# Tuning a minibinder against a peptidyl-prolyl isomerase

The target is a peptidyl-prolyl cis-trans isomerase from *Candidatus* Planktophila dulcis: MKMSGTSATVLPVVSAVAGQAPTISKPEGTPPAELSFTDVIVGTGAEVLPSSTLTVHYTLMAWSTGKIIESSWSGQPATFPLAQVVEGWQKGLPGAKEGGRRLLILPPSMGYGSAGAGPIGPDETLIFAVDIIGVA

The starting design is a helical minibinder of 87 residues: MSERERLIRRFASFYVEELERRSPGEPLSEVESRAMEFSVRNGLPPYLVLYQEVRRMVEEGASPREIKRRLLRKYEEMEEEARRRAQ

Here is the predicted structure of the unmutated complex.
Amino acid sequence: MKMSGTSATVLPVVSAVAGQAPTISKPEGTPPAELSFTDVIVGTGAEVLPSSTLTVHYTLMAWSTGKIIESSWSGQPATFPLAQVVEGWQKGLPGAKEGGRRLLILPPSMGYGSAGAGPIGPDETLIFAVDIIGVA
Amino acid sequence: MSERERLIRRFASFYVEELERRSPGEPLSEVESRAMEFSVRNGLPPYLVLYQEVRRMVEEGASPREIKRRLLRKYEEMEEEARRRAQ
């Protein structure tokens, strides 16, 4: 990678102010090949389990463009069983806690794949900042 | 019927109506974008599986009625799986 002259990977940086929509900096270089997740804010409430029903706010950015594709912060939080959503969330959110914010970087295989969907193109790496509002 | 089930049925109806209103030559990604906007406005999750299934059904030539039926059946399967995992 470095020897080919390609810029080093620069991961997005997510703001850590609870209760406010996050800012997400534009990434650079080759995205991670595997799912990665990091707590930006460590929550203190109930822990997310694979069987949980979650209430979250989220912001989605496309790695390739650094543009925000979708955000629940312009509306109301989403509530759903964790088992109903993309694999990257199912694998990346367990262990997070209420009150927290988790950065997820999904390879296409754990997101929308080669097919894409809507504003998400083929083989897109997805950057999610997910605020855990409630765990049931 | 739960409020979430009611909302999913509204989503399925909206999506199928947008497919029926699709202009000649309009890419499916535009219809999917409108469905995603509906999801955001109503607090629904990002439904990866549903969008990809609808795209496949359109490519197969499924009727709007059949697409709605299969979409709702997929939702029921997801609900059953979620309940199983909760046990």

The site combines strands, loops and helical residues of the target. On one side, Thr79, Phe80, Pro81 and Gln84 meet the binder's helices 1 and 4 and the loop between helices 2 and 3. On the other, Tyr112 and a glycine-rich loop from Ala115 to Ile120 meet binder helices 2 and 3.

None of these binders has been made or tested; all structures and binding effects are predictions.

## 1. S33D

Aspartate in place of Ser33 is predicted to impair binding. The serine, on helix 2, only grazes the target's Gly118 and Pro119, and the variant has no reliable bound pose. A charge may be costly beside these uncharged residues.

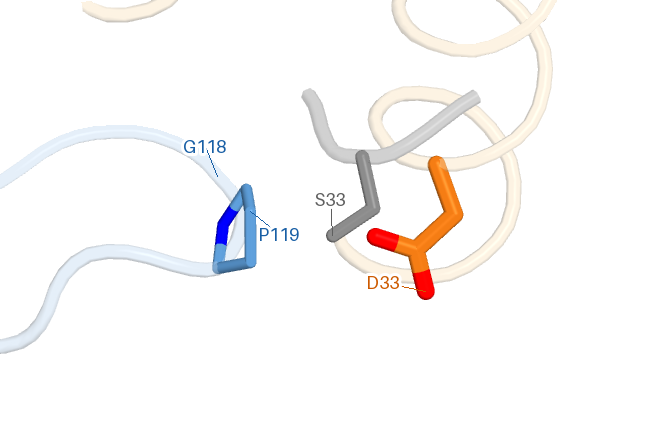
S33D beside target Gly118 and Pro119, with the old side chain gray, the new one orange and target residues blue. In every panel, a dashed line is a polar contact in that particular model; only those that persist from model to model count as bonds in the text.

## 2. P45M

With methionine replacing Pro45, the design is expected to be a weaker binder. This loop proline rests against the target's Phe80, whereas the variant cannot be placed with confidence. A flexible chain probably lacks the ring's compact fit and its hold on the loop's shape.

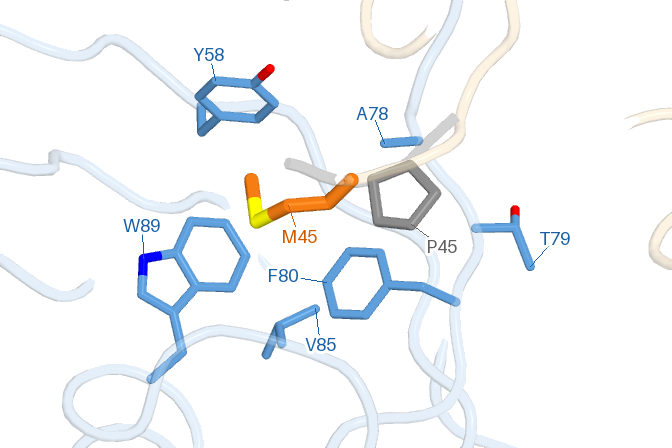
P45M with target Ala78, Phe80 and Val85.

## 3. R41D

Reversing the charge at Arg41, on helix 2, reduces predicted binding. The arginine only brushes the target's Gln76, yet with aspartate the binding mode becomes uncertain. So light a contact does not explain the loss.

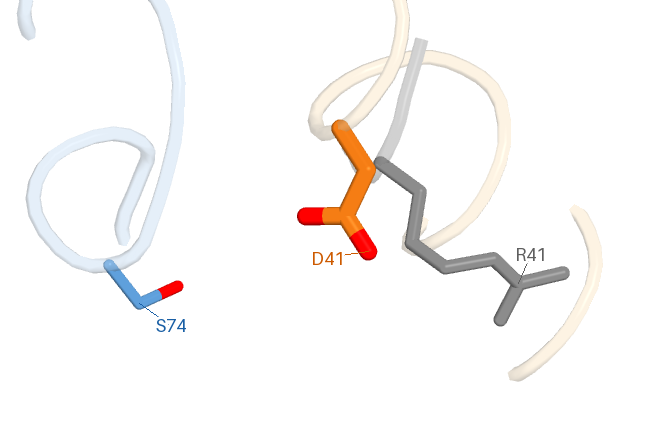
R41D near target Ser74.

## 4. M78R

Swapping Met78 for arginine makes the design less likely to bind, by the model. The methionine reaches from helix 4 to lie against the target's Gln84. The variant finds no convincing pose, perhaps because the large charged group is hard to accommodate there.

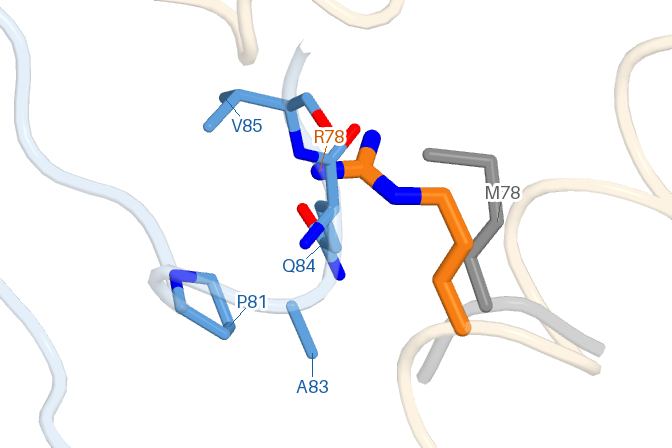
M78R laid onto the earlier design's pose, with target Pro81, Gln84 and Val85.

## 5. R85L

Predicted affinity rises when leucine replaces Arg85 on helix 4. The arginine touches the target's Ser51 and Ala83 and hydrogen-bonds to its Gln90. Leucine keeps only the Ser51 contact, but binder Arg4 gains a hydrogen bond to the backbone of target Thr79. The shorter, neutral side chain may let the binder settle better against that strand. R85L is carried forward.

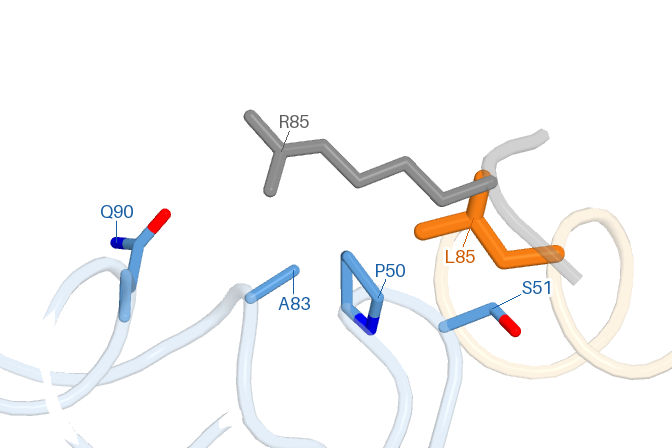
R85L with target Ser51, Ala83 and Gln90.

## 6. V40A

Trimming Val40 to alanine is predicted to improve binding. Both residues sit against the target's Glu70, so the contacts alone give no reason. Alanine may stabilize helix 2, since it suits helices better than branched valine does, or it may crowd the glutamate less. The best design so far now carries R85L+V40A.

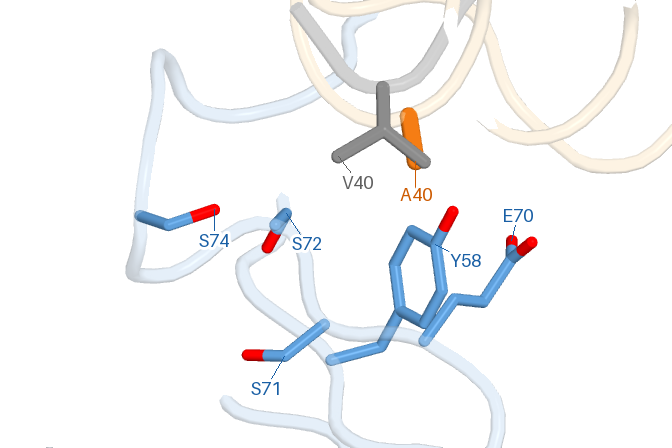
V40A with target Tyr58, Glu70 and Ser71.

## 7. P45T

Threonine at loop position 45 sharply reduces predicted binding. In the best design so far, Pro45 nestles against the target's Phe80 and Val85; threonine makes no lasting contact. Binder Arg4 also leaves Phe80, and binder Gln52 loses its hydrogen bond to the backbone of target Gly116. Together with P45M, this suggests that the ring itself matters.

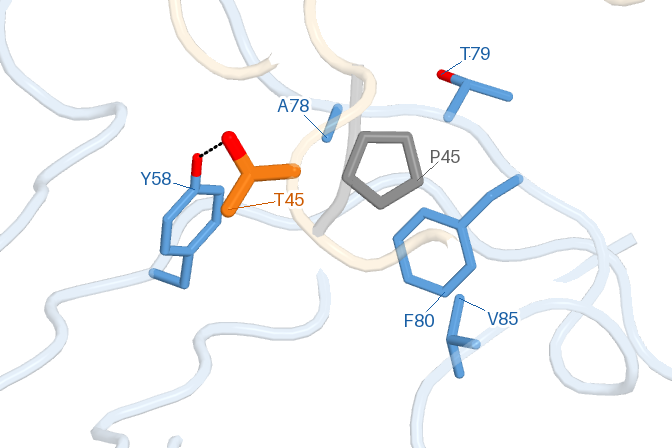
P45T with target Ala78, Phe80 and Val85.

## 8. R4K

Exchanging Arg4 on helix 1 for lysine is expected to give a much weaker binder. The arginine lies against the target's Phe80 and hydrogen-bonds to its Gln84 and the backbone of its Thr79. With lysine, no dependable pose emerges. Positive charge alone seems insufficient: a single amine probably cannot bridge partners as arginine's broad guanidinium group does.

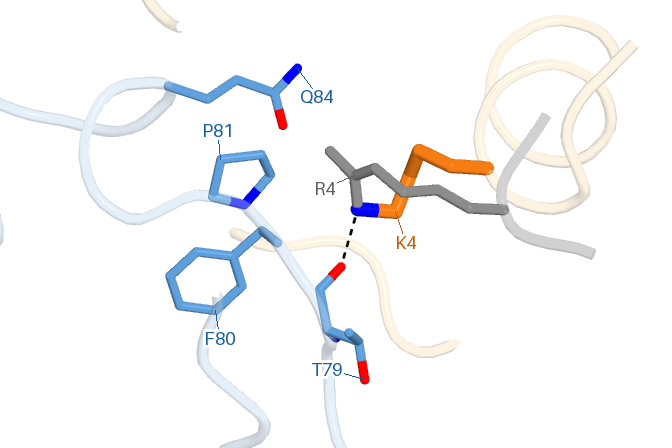
R4K with target Thr79, Phe80 and Gln84.

## 9. E32L

Predicted affinity falls steeply with leucine in place of Glu32. From helix 2, the glutamate hydrogen-bonds to the backbone of target Gly118. Leucine's side chain cannot do this, which may be why the variant has no well-defined pose.

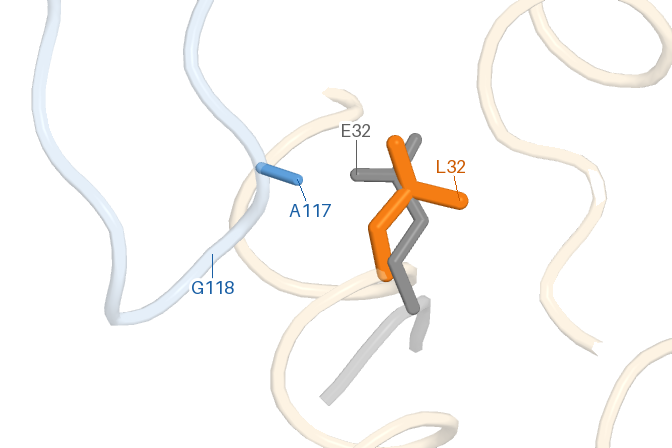
E32L beside target Ala117 and Gly118.

## 10. A82M

Enlarging Ala82 to methionine makes the design far less likely to bind, by the model. The alanine's methyl group, on helix 4, meets the target's Pro81. The variant cannot be placed reliably, suggesting that there is little spare room.

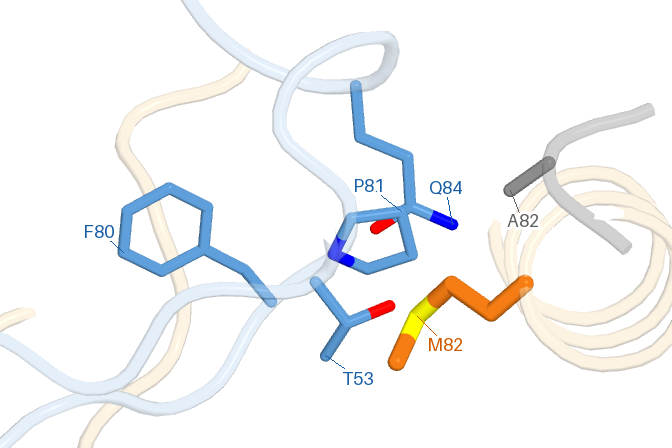
A82M laid onto the earlier design's pose, with target Thr53, Pro81 and Gln84.

## 11. L48I

Predicted binding is essentially unchanged when Leu48, on helix 3, becomes isoleucine. Both isomers contact the target's Val86, Gly111 and Tyr112. Nearby shifts may cancel out: among them, binder Tyr47 gains contacts with target Gln84 and Val85, while binder Gln52 loses hydrogen bonds to the target backbone at Tyr112 and Gly116. The change is not kept.

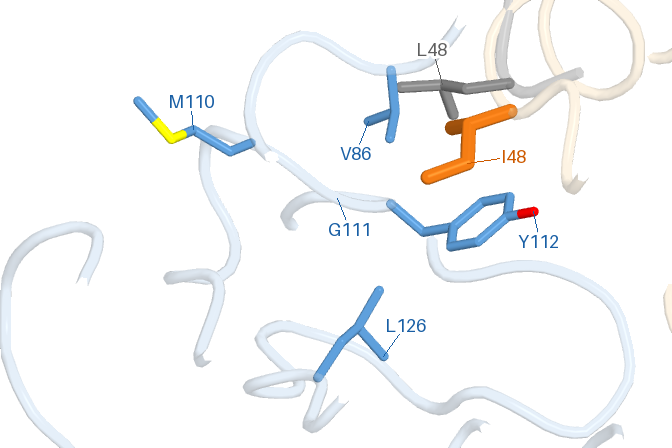
L48I with target Val86, Gly111 and Tyr112.

## 12. M78F

Phenylalanine in place of Met78 is predicted to impair binding severely. The new residue still touches the target's Gln84 and even adds a backbone hydrogen bond with it, but binder Arg4 loses contact with target Phe80. The rigid ring may displace the neighboring interface, though the contacts hardly account for so large a drop.

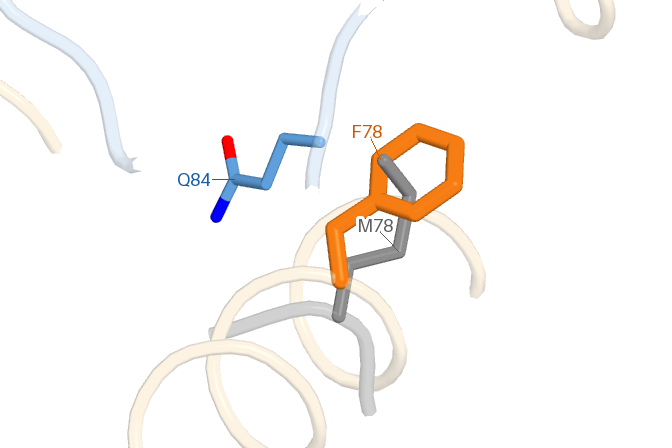
M78F beside target Gln84.

## 13. E32N

With asparagine replacing Glu32, predicted binding is greatly reduced. The pose becomes uncertain even though asparagine can form hydrogen bonds. Shorter and neutral, it probably cannot reproduce glutamate's hold on the backbone of target Gly118.

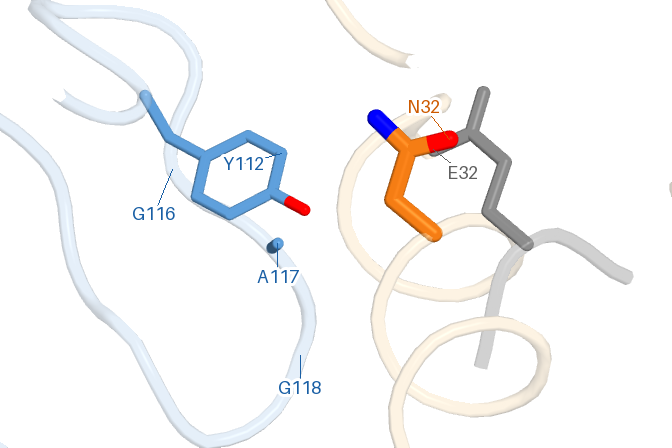
E32N with target Tyr112, Ala117 and Gly118.

## 14. A82I

The variant with isoleucine instead of Ala82 is expected to be a far weaker binder. Where alanine fits against the target's Pro81, the branched side chain yields no trustworthy pose. As with methionine, size is the likely problem.

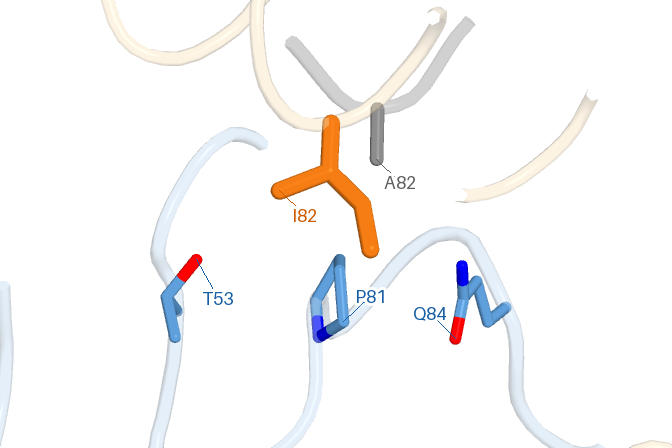
A82I laid onto the earlier design's pose, with target Thr53, Pro81 and Gln84.

## 15. R55E

Turning Arg55 on helix 3 into glutamate makes predicted affinity fall sharply. Arginine donates a hydrogen bond to the backbone of target Ala115; glutamate, an acceptor, only skims the adjacent Gly116 and Ala117. Binder Met36 and Gln52 also lose contacts with this region, despite a new bond elsewhere from binder Tyr47 to target Gln84. The arginine appears to anchor the glycine-rich loop.

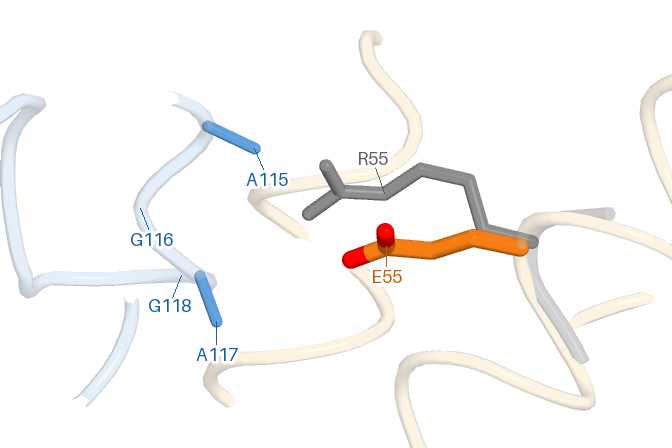
R55E with target Ala115, Gly116 and Ala117.

## 16. E32H

Histidine at position 32 leaves the design much less likely to bind, by the model. Once again, removing the glutamate that bonds to target Gly118 leaves no clear pose. Aliphatic, amide and aromatic replacements all fare badly, pointing to a need for glutamate's reach, its charge or both.

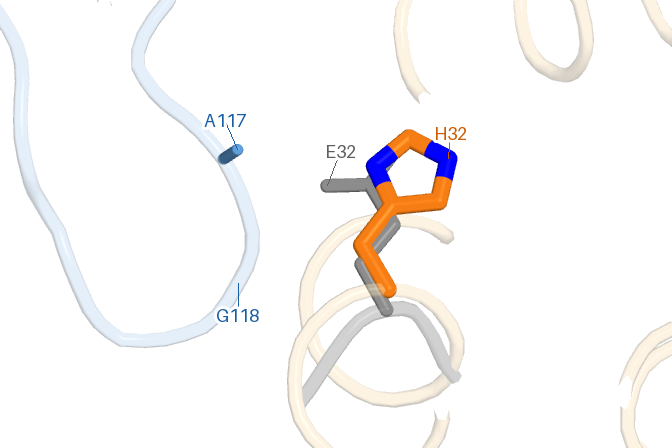
E32H laid onto the earlier design's pose, with target Ala117 and Gly118.

## 17. L48P

Proline in place of Leu48 is predicted to improve binding greatly. It keeps the contacts with target Val86 and Tyr112 but gives up Gly111. Just upstream, binder Pro46 gains a backbone-to-backbone hydrogen bond with target Val86. Binder Pro45 also reaches target Ala78, and binder Glu32 meets target Ala117.

Proline is often well tolerated at the start of a helix, and here it may shape the preceding loop for a closer fit. Binder Gln52 loses its bonds to the target backbone at Tyr112 and Gly116, apparently an affordable price. L48P joins the best design so far.

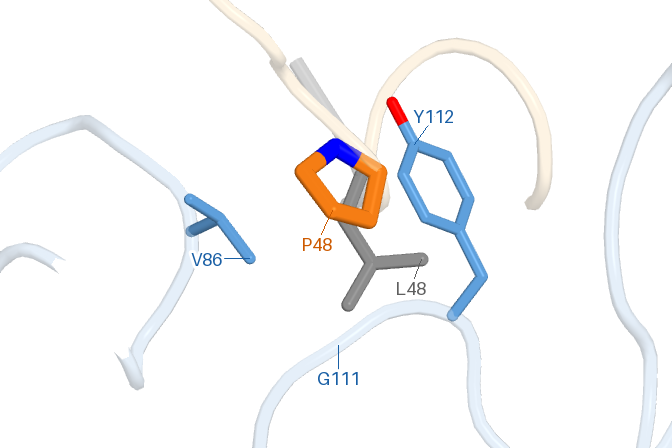
L48P with target Val86, Gly111 and Tyr112.

## 18. E53L

Replacing Glu53 on helix 3 with leucine leaves predicted binding about the same. Neither residue makes a persistent contact with the target, which plausibly explains the indifference. The glutamate stays.

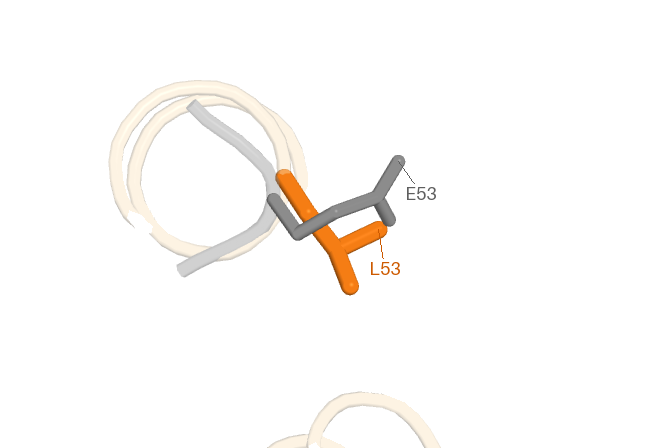
E53L, with no target residue close enough to be drawn.

## 19. S33D

Aspartate at position 33, now on top of R85L+V40A+L48P, reduces predicted binding. This time it rests against the target's Pro119, where serine only grazes Gly118 and Pro119. Closer contact need not help: a carboxylate pressed against a nonpolar ring probably sheds water without gaining a partner.

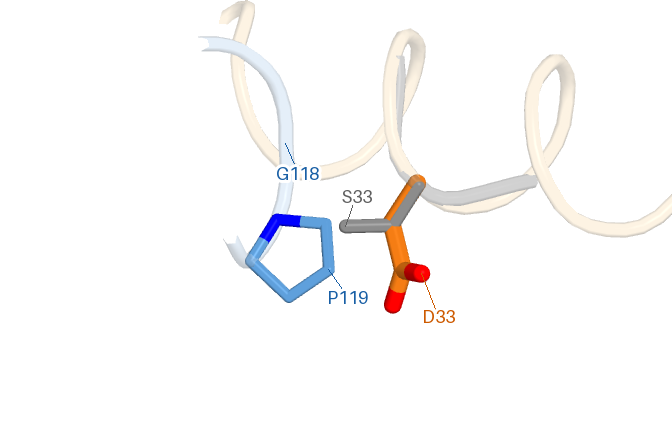
S33D beside target Gly118 and Pro119.

## The resulting design

The best design overall carries V40A+L48P+R85L. Its modelled interface is confident, and it is expected to be a much stronger binder than the start.

Final sequence: MSERERLIRRFASFYVEELERRSPGEPLSEVESRAMEFSARNGLPPYPVLYQEVRRMVEEGASPREIKRRLLRKYEEMEEEARRLAQ

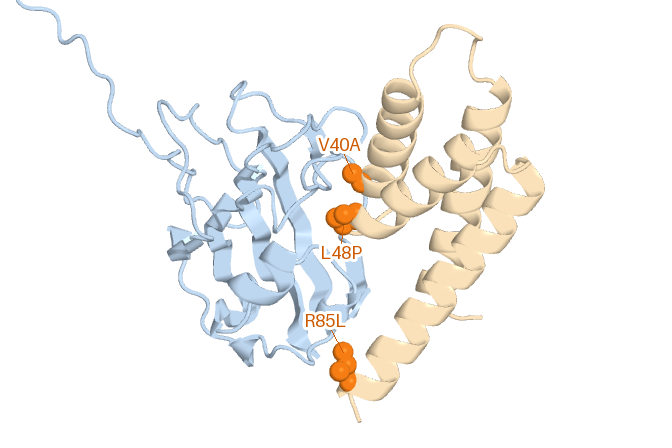
The whole final complex, with the target pale blue, the binder pale orange and the side chains changed by V40A+L48P+R85L as orange spheres.

## What this target wants

The predictions favor a compact, proline-rich segment at the center of the interface. Binder Pro45 meets target Ala78, Phe80 and Val85. Binder Pro46 sits among target Tyr58, Val86, Trp89 and Phe128, and binder Tyr47 bonds to target Gln84, though neither binder position is varied here. At binder position 48, proline is preferred over leucine or isoleucine.

Around this center, the predictions favor long, charged side chains that can bond to the target's backbone: binder Glu32 for target Gly118, and binder Arg55 for target Ala115. Arginine is also preferred to lysine at binder position 4, which ends up against target Pro81. Elsewhere on the binder, the preferences are alanine at 40 and 82, flexible methionine at 78, and leucine over arginine at 85.

The changes to avoid, by the model, are added bulk at binder positions 78 and 82, negative charge at 33, 41 and 55, and the loss of Arg4, Glu32 or Pro45.